# Mutating a nanobody against a bacterial response regulator domain

Target, a bacterial response regulatory domain-containing protein: MAGKRVLIIDDDPDLVEAVSMLLETEGMEPLAAYGGIEGLEKARQESPDLIVLDVMMEDKDGFAVAKEVSKDQALRDIPVIMLTAVADHAMDSSYAPHSAIKSLEVDEWFDKPVDPAALVKRIKELVG

Starting nanobody: EVQLVESGGGLVQPGGSLRLSCAASGFPFSTYNMSWVRQAPGKGLEWIGRIFRGGPAEYNPSLKSLVTISRDNSKNTLYLQMNSLRAEDTATYYCARTSALFDGDTGSYYYHFSYWGQGTTVTVSS

Co-folded model of the target and the binder:
């Protein structure tokens, strides 16, 4: 766990701060990005050990970011935890995500509102 | 091509112990969460537990005291240690590669077993 670098890509600065503080108490290094474009660039620059990725971002949605991560040979082995705003019913079946993603495989999904302690516990379980 | 091959099954007496192995090939084993699942004769599938790629495992609460899941990433091998075996533990045991899948058609996410082994049979009999 010590020295593991975790990139949190979420436009909610309070969530990023709460998770970052807990990561630091666990000896991990939080990295923050507050949008999808910034997040993808930081993932390439920093090569984090895990990415926490919010679905709902205005500039580049989390599905699009996760898809690019999965295709990039340098990034595709990094574990990804996705954060979604609501379970099944927030995604109206009459609208597919605008990224045109029919299915997306990642390491874990969390429903928002997320308990930062539960999220950090799962991060530890994925990075070792 | 992805392959998972279970081994170590056989006949064991009640109260005995057994360690099953799952040899993995064709994918970067260390980057995947893995599961053990079993199927008793005439019964449905029963999830035993999942081991995260970082090493910790979580278990079906009804089996937690009887089983331990471990992995050796240098050998691409997943293990299931079973202790204090009972006749009801007679089953075919499978290892499976596990991921979390979002279904864009239903808007749901769930755990998905994308590849399975052929299974190894454990018989607990006096």
């Amino acid at each position: 766990m010590a020295g593991k670098r975790v990139l949190i890509i979420d436009d909610d600065p309070d969530l990023v701060e709460a998770v970052s503080m807990l990561l630091e108490t666990e000896g991990m290094e939080p990295l923050a990005a507050y949008g999808g474009i910034e997040g993808l660039e930081k993932a390439r620059q920093e090569s984090p050990d895990l990415i926490v990725l919010d679905v709902m971002m205005e500039d580049k949605d989390g599905f699009a970011v996760a898809k690019e991560v999965s295709k990039d040979q340098a990034l595709r082995d990094i574990p990804v935890i996705m954060l979604t705003a609501v379970a099944d019913h927030a995604m109206d079946s009459s609208y597919a995500p605008h990224s045109a993603i029919k299915s997306l495989e990642v390491d874990e999904w969390f429903d928002k509102p997320v308990d930062p302690a539960a999220l950090v516990k799962r991060i530890k379980e994925l990075v070792g | 091509e992805v392959q998972l091959v279970e081994s170590g099954g056989g006949l064991v007496q009640p109260g005995g112990s057994l360690r099953l192995s799952c040899a993995a090939s064709g994918f970067p084993f260390s980057t995947y969460n893995m599961s053990w699942v079993r199927q008793a004769p005439g019964k449905g599938l029963e999830w035993i537990g999942r081991i995260f790629r970082g090493g910790p495992a979580e278990y079906n609460p009804s089996l937690k005291s009887l089983v331990t899941i471990s992995r050796d990433n240098s050998k691409n091998t997943l293990y299931l240690q079973m202790n204090s075996l009972r006749a009801e533990d007679t089953a075919t045991y499978y290892c499976a590669r596990t991921s979390a899948l979002f279904d864009g058609d239903t808007g749901s996410y769930y755990y998905h077993f994308s590849y399975w082994g052929q299974g190894t049979t454990v018989t607990v009999s006096s």

The site combines a strand edge around target L104 to W109, helical residues including F63, R122, E125 and L126, and loop residues including D77, K102 and D107. The binder's CDR3 runs along the strand, while CDR2 meets the last helix and nearby loops. Numbering is sequential along each chain, with no antibody scheme.

All structures and effects on binding described here are computed, not measured. Each design is built on and compared with the template, the best design so far.

## N33F and G107K

What happens with a ring added to CDR1 and a positive charge to CDR3?

The modelled interface deteriorates sharply. In the template, binder N33 only grazes target D107 and L126, and binder G107 grazes target A87, D88 and M91. The new design has no reliable pose. Crowding is plausible, but neither mutation can be blamed individually.

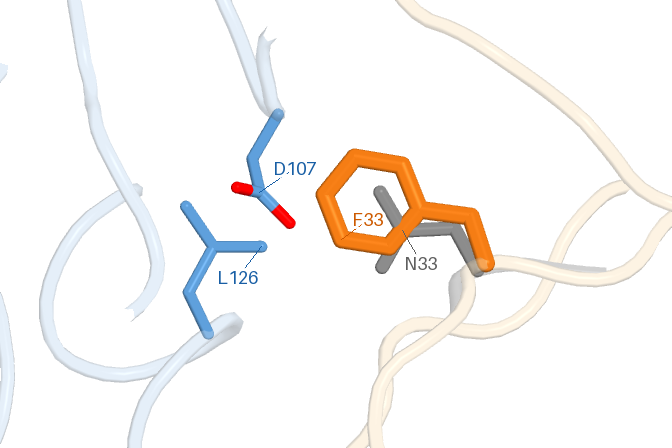
N33F is overlaid on the template's pose near target D107 and L126, with the old side chain gray, the new one orange and the target blue. Dashes in these pictures mark polar contacts in a single prediction; a bond that most other predictions lack is treated as absent in the text.

## F52H

Can histidine stand in for phenylalanine in CDR2?

This design is predicted to bind far more weakly. Binder F52 rests against target R122 and E125, whereas H52 leaves the complex uncertain. A smaller, more polar ring probably covers the hydrocarbon portions of those side chains less well.

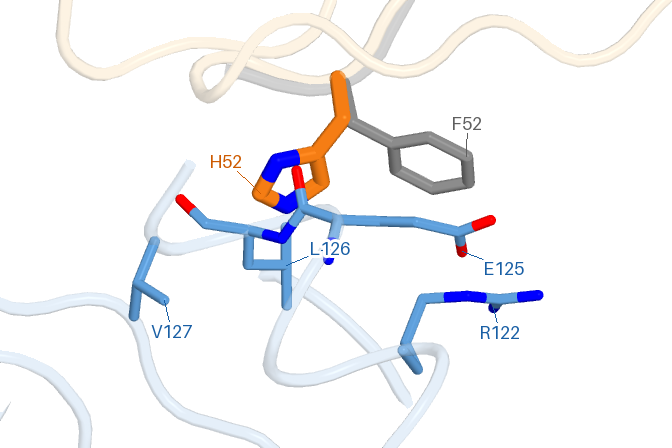
F52H is overlaid on the template's pose beside target R122, E125 and L126.

## F102Y

How does a hydroxyl on this CDR3 ring fare?

It is expected to hurt greatly. Binder F102 nestles against target F63 and W109 and makes a backbone hydrogen bond with target L104. No dependable arrangement emerges with tyrosine, suggesting that this aromatic patch lacks room or a partner for the hydroxyl.

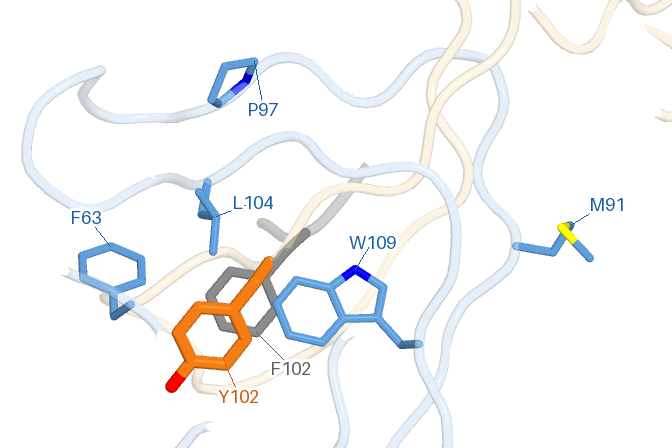
F102Y is shown with target F63, M91, P97, L104 and W109.

## G107N

What if this CDR3 glycine gains a neutral, polar side chain?

The mutation is predicted to diminish binding. Binder G107 only skims target A87, D88 and M91, and the new pose is uncertain, so contacts explain little. The loop may need glycine's compactness or backbone freedom.

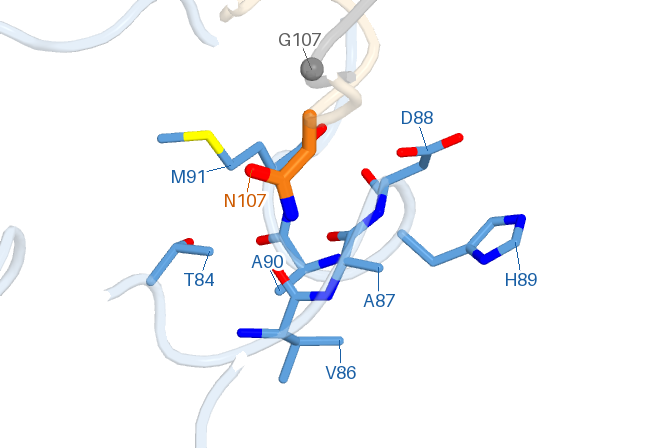
G107N is overlaid on the template's pose near target A87, D88 and M91.

## R53L

What comes of trading a CDR2 arginine for leucine?

The modelled interface deteriorates severely. Binder R53 forms a salt bridge with target D107, donates a hydrogen bond to the backbone of target D77, and lies against target P79 and L126. Leucine's side chain can supply neither polar interaction, which may be why this design cannot be placed reliably.

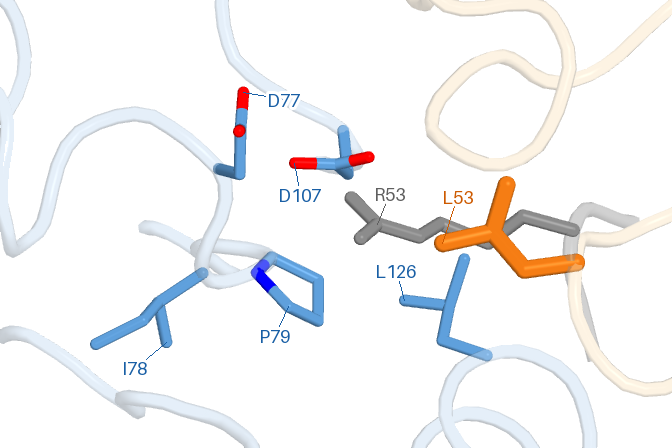
R53L is overlaid on the template's pose among target D77, P79, D107 and L126.

## R50Y and S99R

What if CDR2 loses an arginine while CDR3 gains one?

Together these mutations are expected to hurt badly. Binder R50 makes a salt bridge with target E108, despite lying near the like charge of target R122. Binder S99 touches and hydrogen-bonds to target E105. The new pose is unresolved, and a lost bridge, crowding at position 99, or both could be responsible.

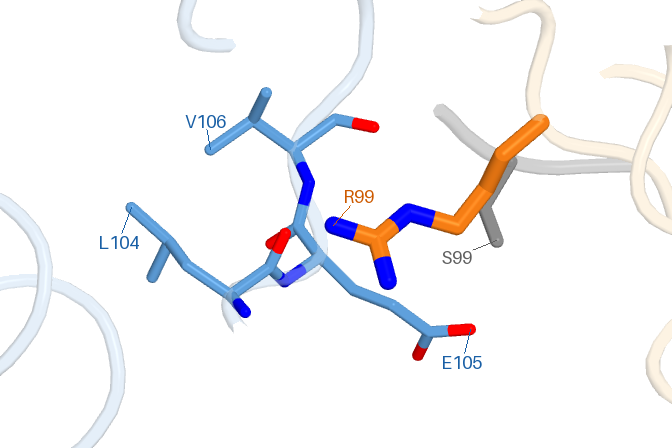
S99R is overlaid on the template's pose beside target L104, E105 and V106.

## Y110H

Does histidine suit this CDR3 position?

The modelled interface improves, and this design becomes the template. Neither Y110 nor H110 of the binder keeps a steady contact with the target, so contacts do not explain the gain. An effect on loop shape is possible.

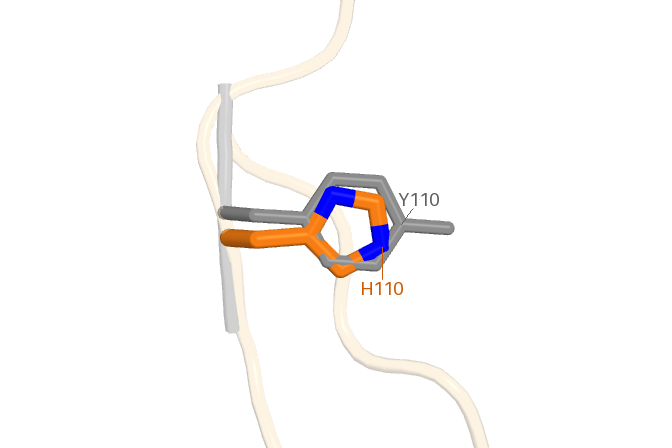
Y110H is shown with no target residue close enough to draw.

## Y109K

How does lysine compare with the neighbouring CDR3 tyrosine?

The design is predicted to bind more weakly. Binder Y109 lies against target T84, W109 and D111, hydrogen-bonding to the last. K109 still touches target W109 and forms a salt bridge with D111, but loses T84. The charge pair apparently cannot make up for the ring's broad surface.

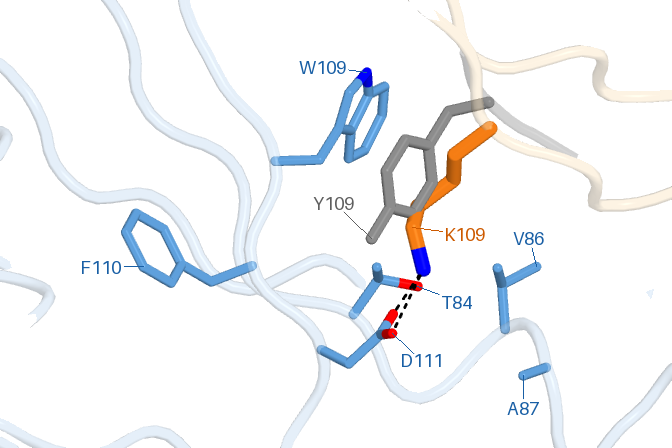
Y109K is shown with target T84, W109 and D111.

## H112W

What does a larger ring do near the end of CDR3?

It is predicted to diminish binding greatly. Binder H112 only brushes target E105, and W112 yields no trustworthy pose. So slight a contact hardly explains the loss, though the added bulk might disturb the loop.

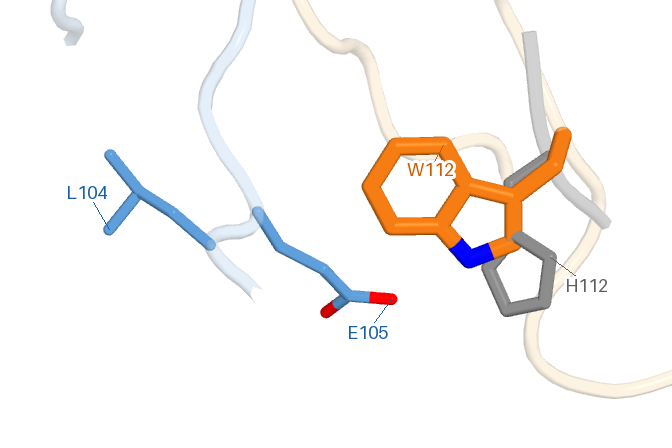
H112W is overlaid on the template's pose near target L104 and E105.

## R53M and Y111E

How do methionine in CDR2 and glutamate in CDR3 fare together?

The modelled interface deteriorates steeply, leaving no reliable pose. Methionine cannot reproduce binder R53's polar bonds to target D77 and D107. Binder Y111 leans on and hydrogen-bonds to target E108, which could repel a glutamate. Either mutation might account for the loss.

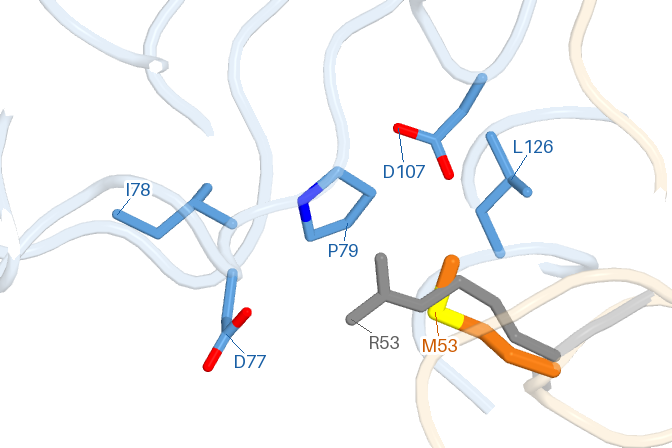
R53M is overlaid on the template's pose among target D77, P79, D107 and L126.

## G104A and S108G

What if CDR3 gives up one glycine and acquires another?

The pair is predicted to boost binding, and both join H110 in the template. Binder A104 keeps glycine's backbone hydrogen bond with target K102 and now also rests against that residue. Binder position 108 shifts its faint contact from target A87 to V86, while binder Y109 gains packing against target F63 and V106. The loop may settle more snugly, but neither mutation can be credited alone.

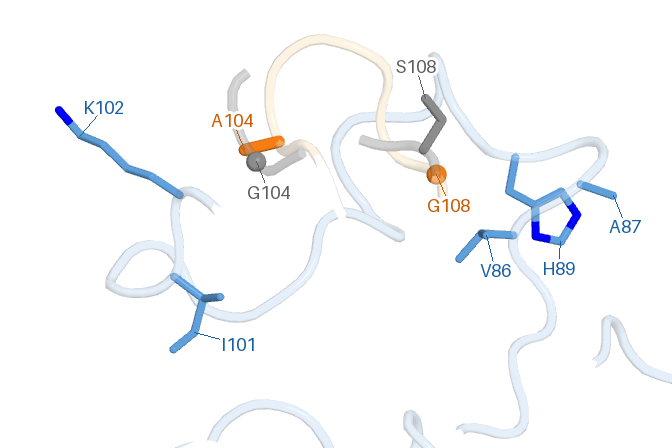
G104A and S108G are shown with target V86, A87, I101 and K102.

## F52Y

Can tyrosine take the place of this CDR2 phenylalanine?

This design is predicted to bind much more weakly. Binder F52 covers target R122 and E125, while Y52 gives no dependable placement. Since histidine also fares poorly, the position seems to favor a nonpolar ring of phenylalanine's size.

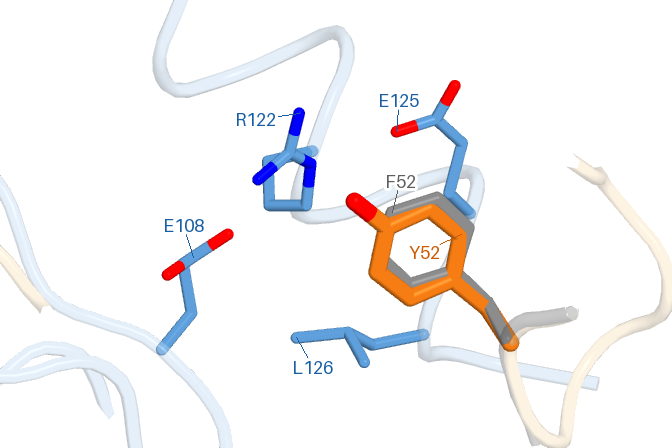
F52Y is overlaid on the template's pose beside target E108, R122, E125 and L126.

## A104Q

What follows from lengthening the new CDR3 alanine to glutamine?

The change is expected to hurt severely. Binder A104 sits against target K102, with their backbones hydrogen-bonded, and the pose with Q104 is uncertain. Glycine and alanine both permit that close approach, so a longer side chain may obstruct it.

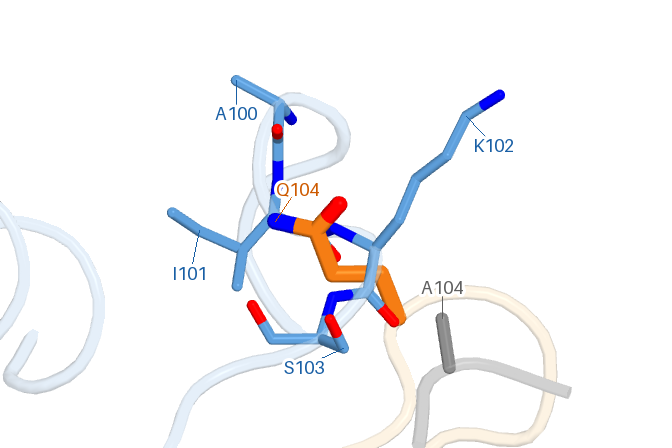
A104Q is overlaid on the template's pose near target I101, K102 and S103.

## P56A

How does alanine compare with proline in CDR2?

The modelled interface deteriorates. Both binder residues touch target E125, so no lost contact explains the result. Proline's rigid ring may help hold the loop in shape.

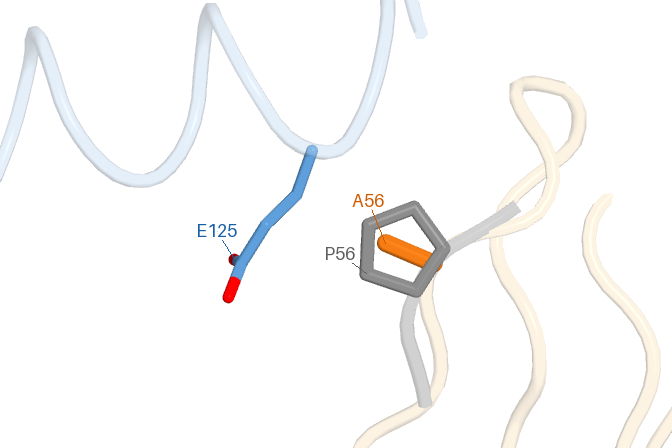
P56A is shown beside target E125.

## Y109F

What happens when this CDR3 tyrosine sheds its hydroxyl?

The design is predicted to bind more tightly and becomes the template. Binder Y109 and F109 both lie against target F63, M82, T84, V106 and W109, so no new contact accounts for the gain. By this stage Y109 no longer hydrogen-bonds to target D111, and removing its hydroxyl plausibly avoids burying a polar group in a largely hydrophobic patch.

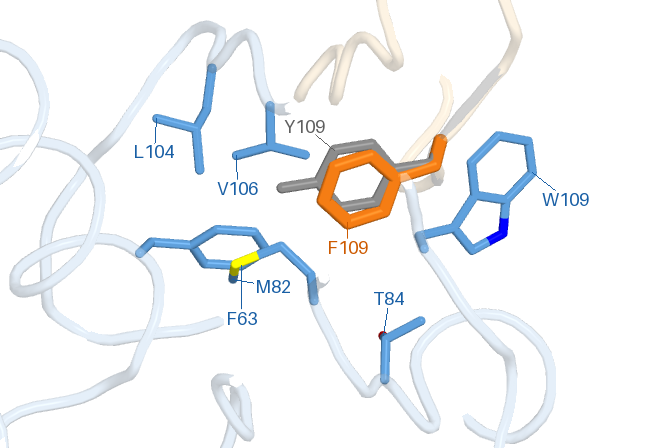
Y109F is shown with target F63, M82, T84, V106 and W109.

## The resulting design

The best design overall carries G104A, S108G, Y109F and Y110H. Its interface is confidently modelled, and it is predicted to bind far more tightly than the starting nanobody.

Its sequence: EVQLVESGGGLVQPGGSLRLSCAASGFPFSTYNMSWVRQAPGKGLEWIGRIFRGGPAEYNPSLKSLVTISRDNSKNTLYLQMNSLRAEDTATYYCARTSALFDADTGGFHYHFSYWGQGTTVTVSS

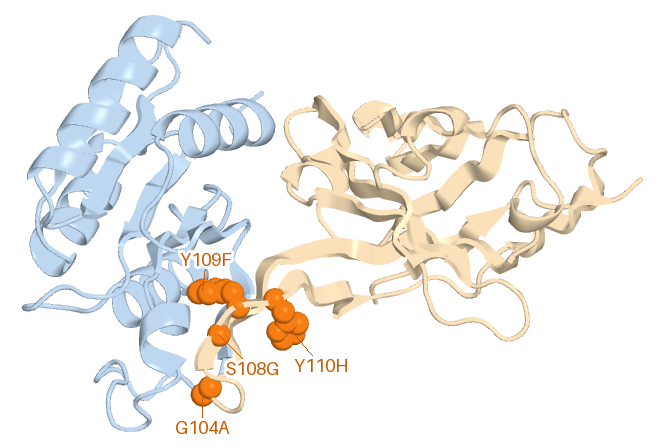
The whole final complex shows the target in pale blue and the binder in pale orange, with side chains that differ from the start as orange spheres.

## What this target wants

The predictions favor a CDR3 whose backbone pairs with the target's, with binder A100, F102 and A104 bonding to target V106, L104 and K102 respectively. Nonpolar rings at binder 102 and 109 suit the hydrophobic surface around target F63, while binder S99 and Y111 supply hydrogen bonds to target E105 and E108.

In CDR2, they favor arginines at 50 and 53 facing target E108 and D107, phenylalanine at 52 against target R122 and E125, and proline at 56. Elsewhere in the binder, they favor G107, H110 and the pairing of A104 with G108.

They argue against polar rings at binder 52 or 102, a hydrophobic replacement for R53, added bulk at 107 or 112, a long side chain at 104, and trading the ring at 109 for a salt bridge.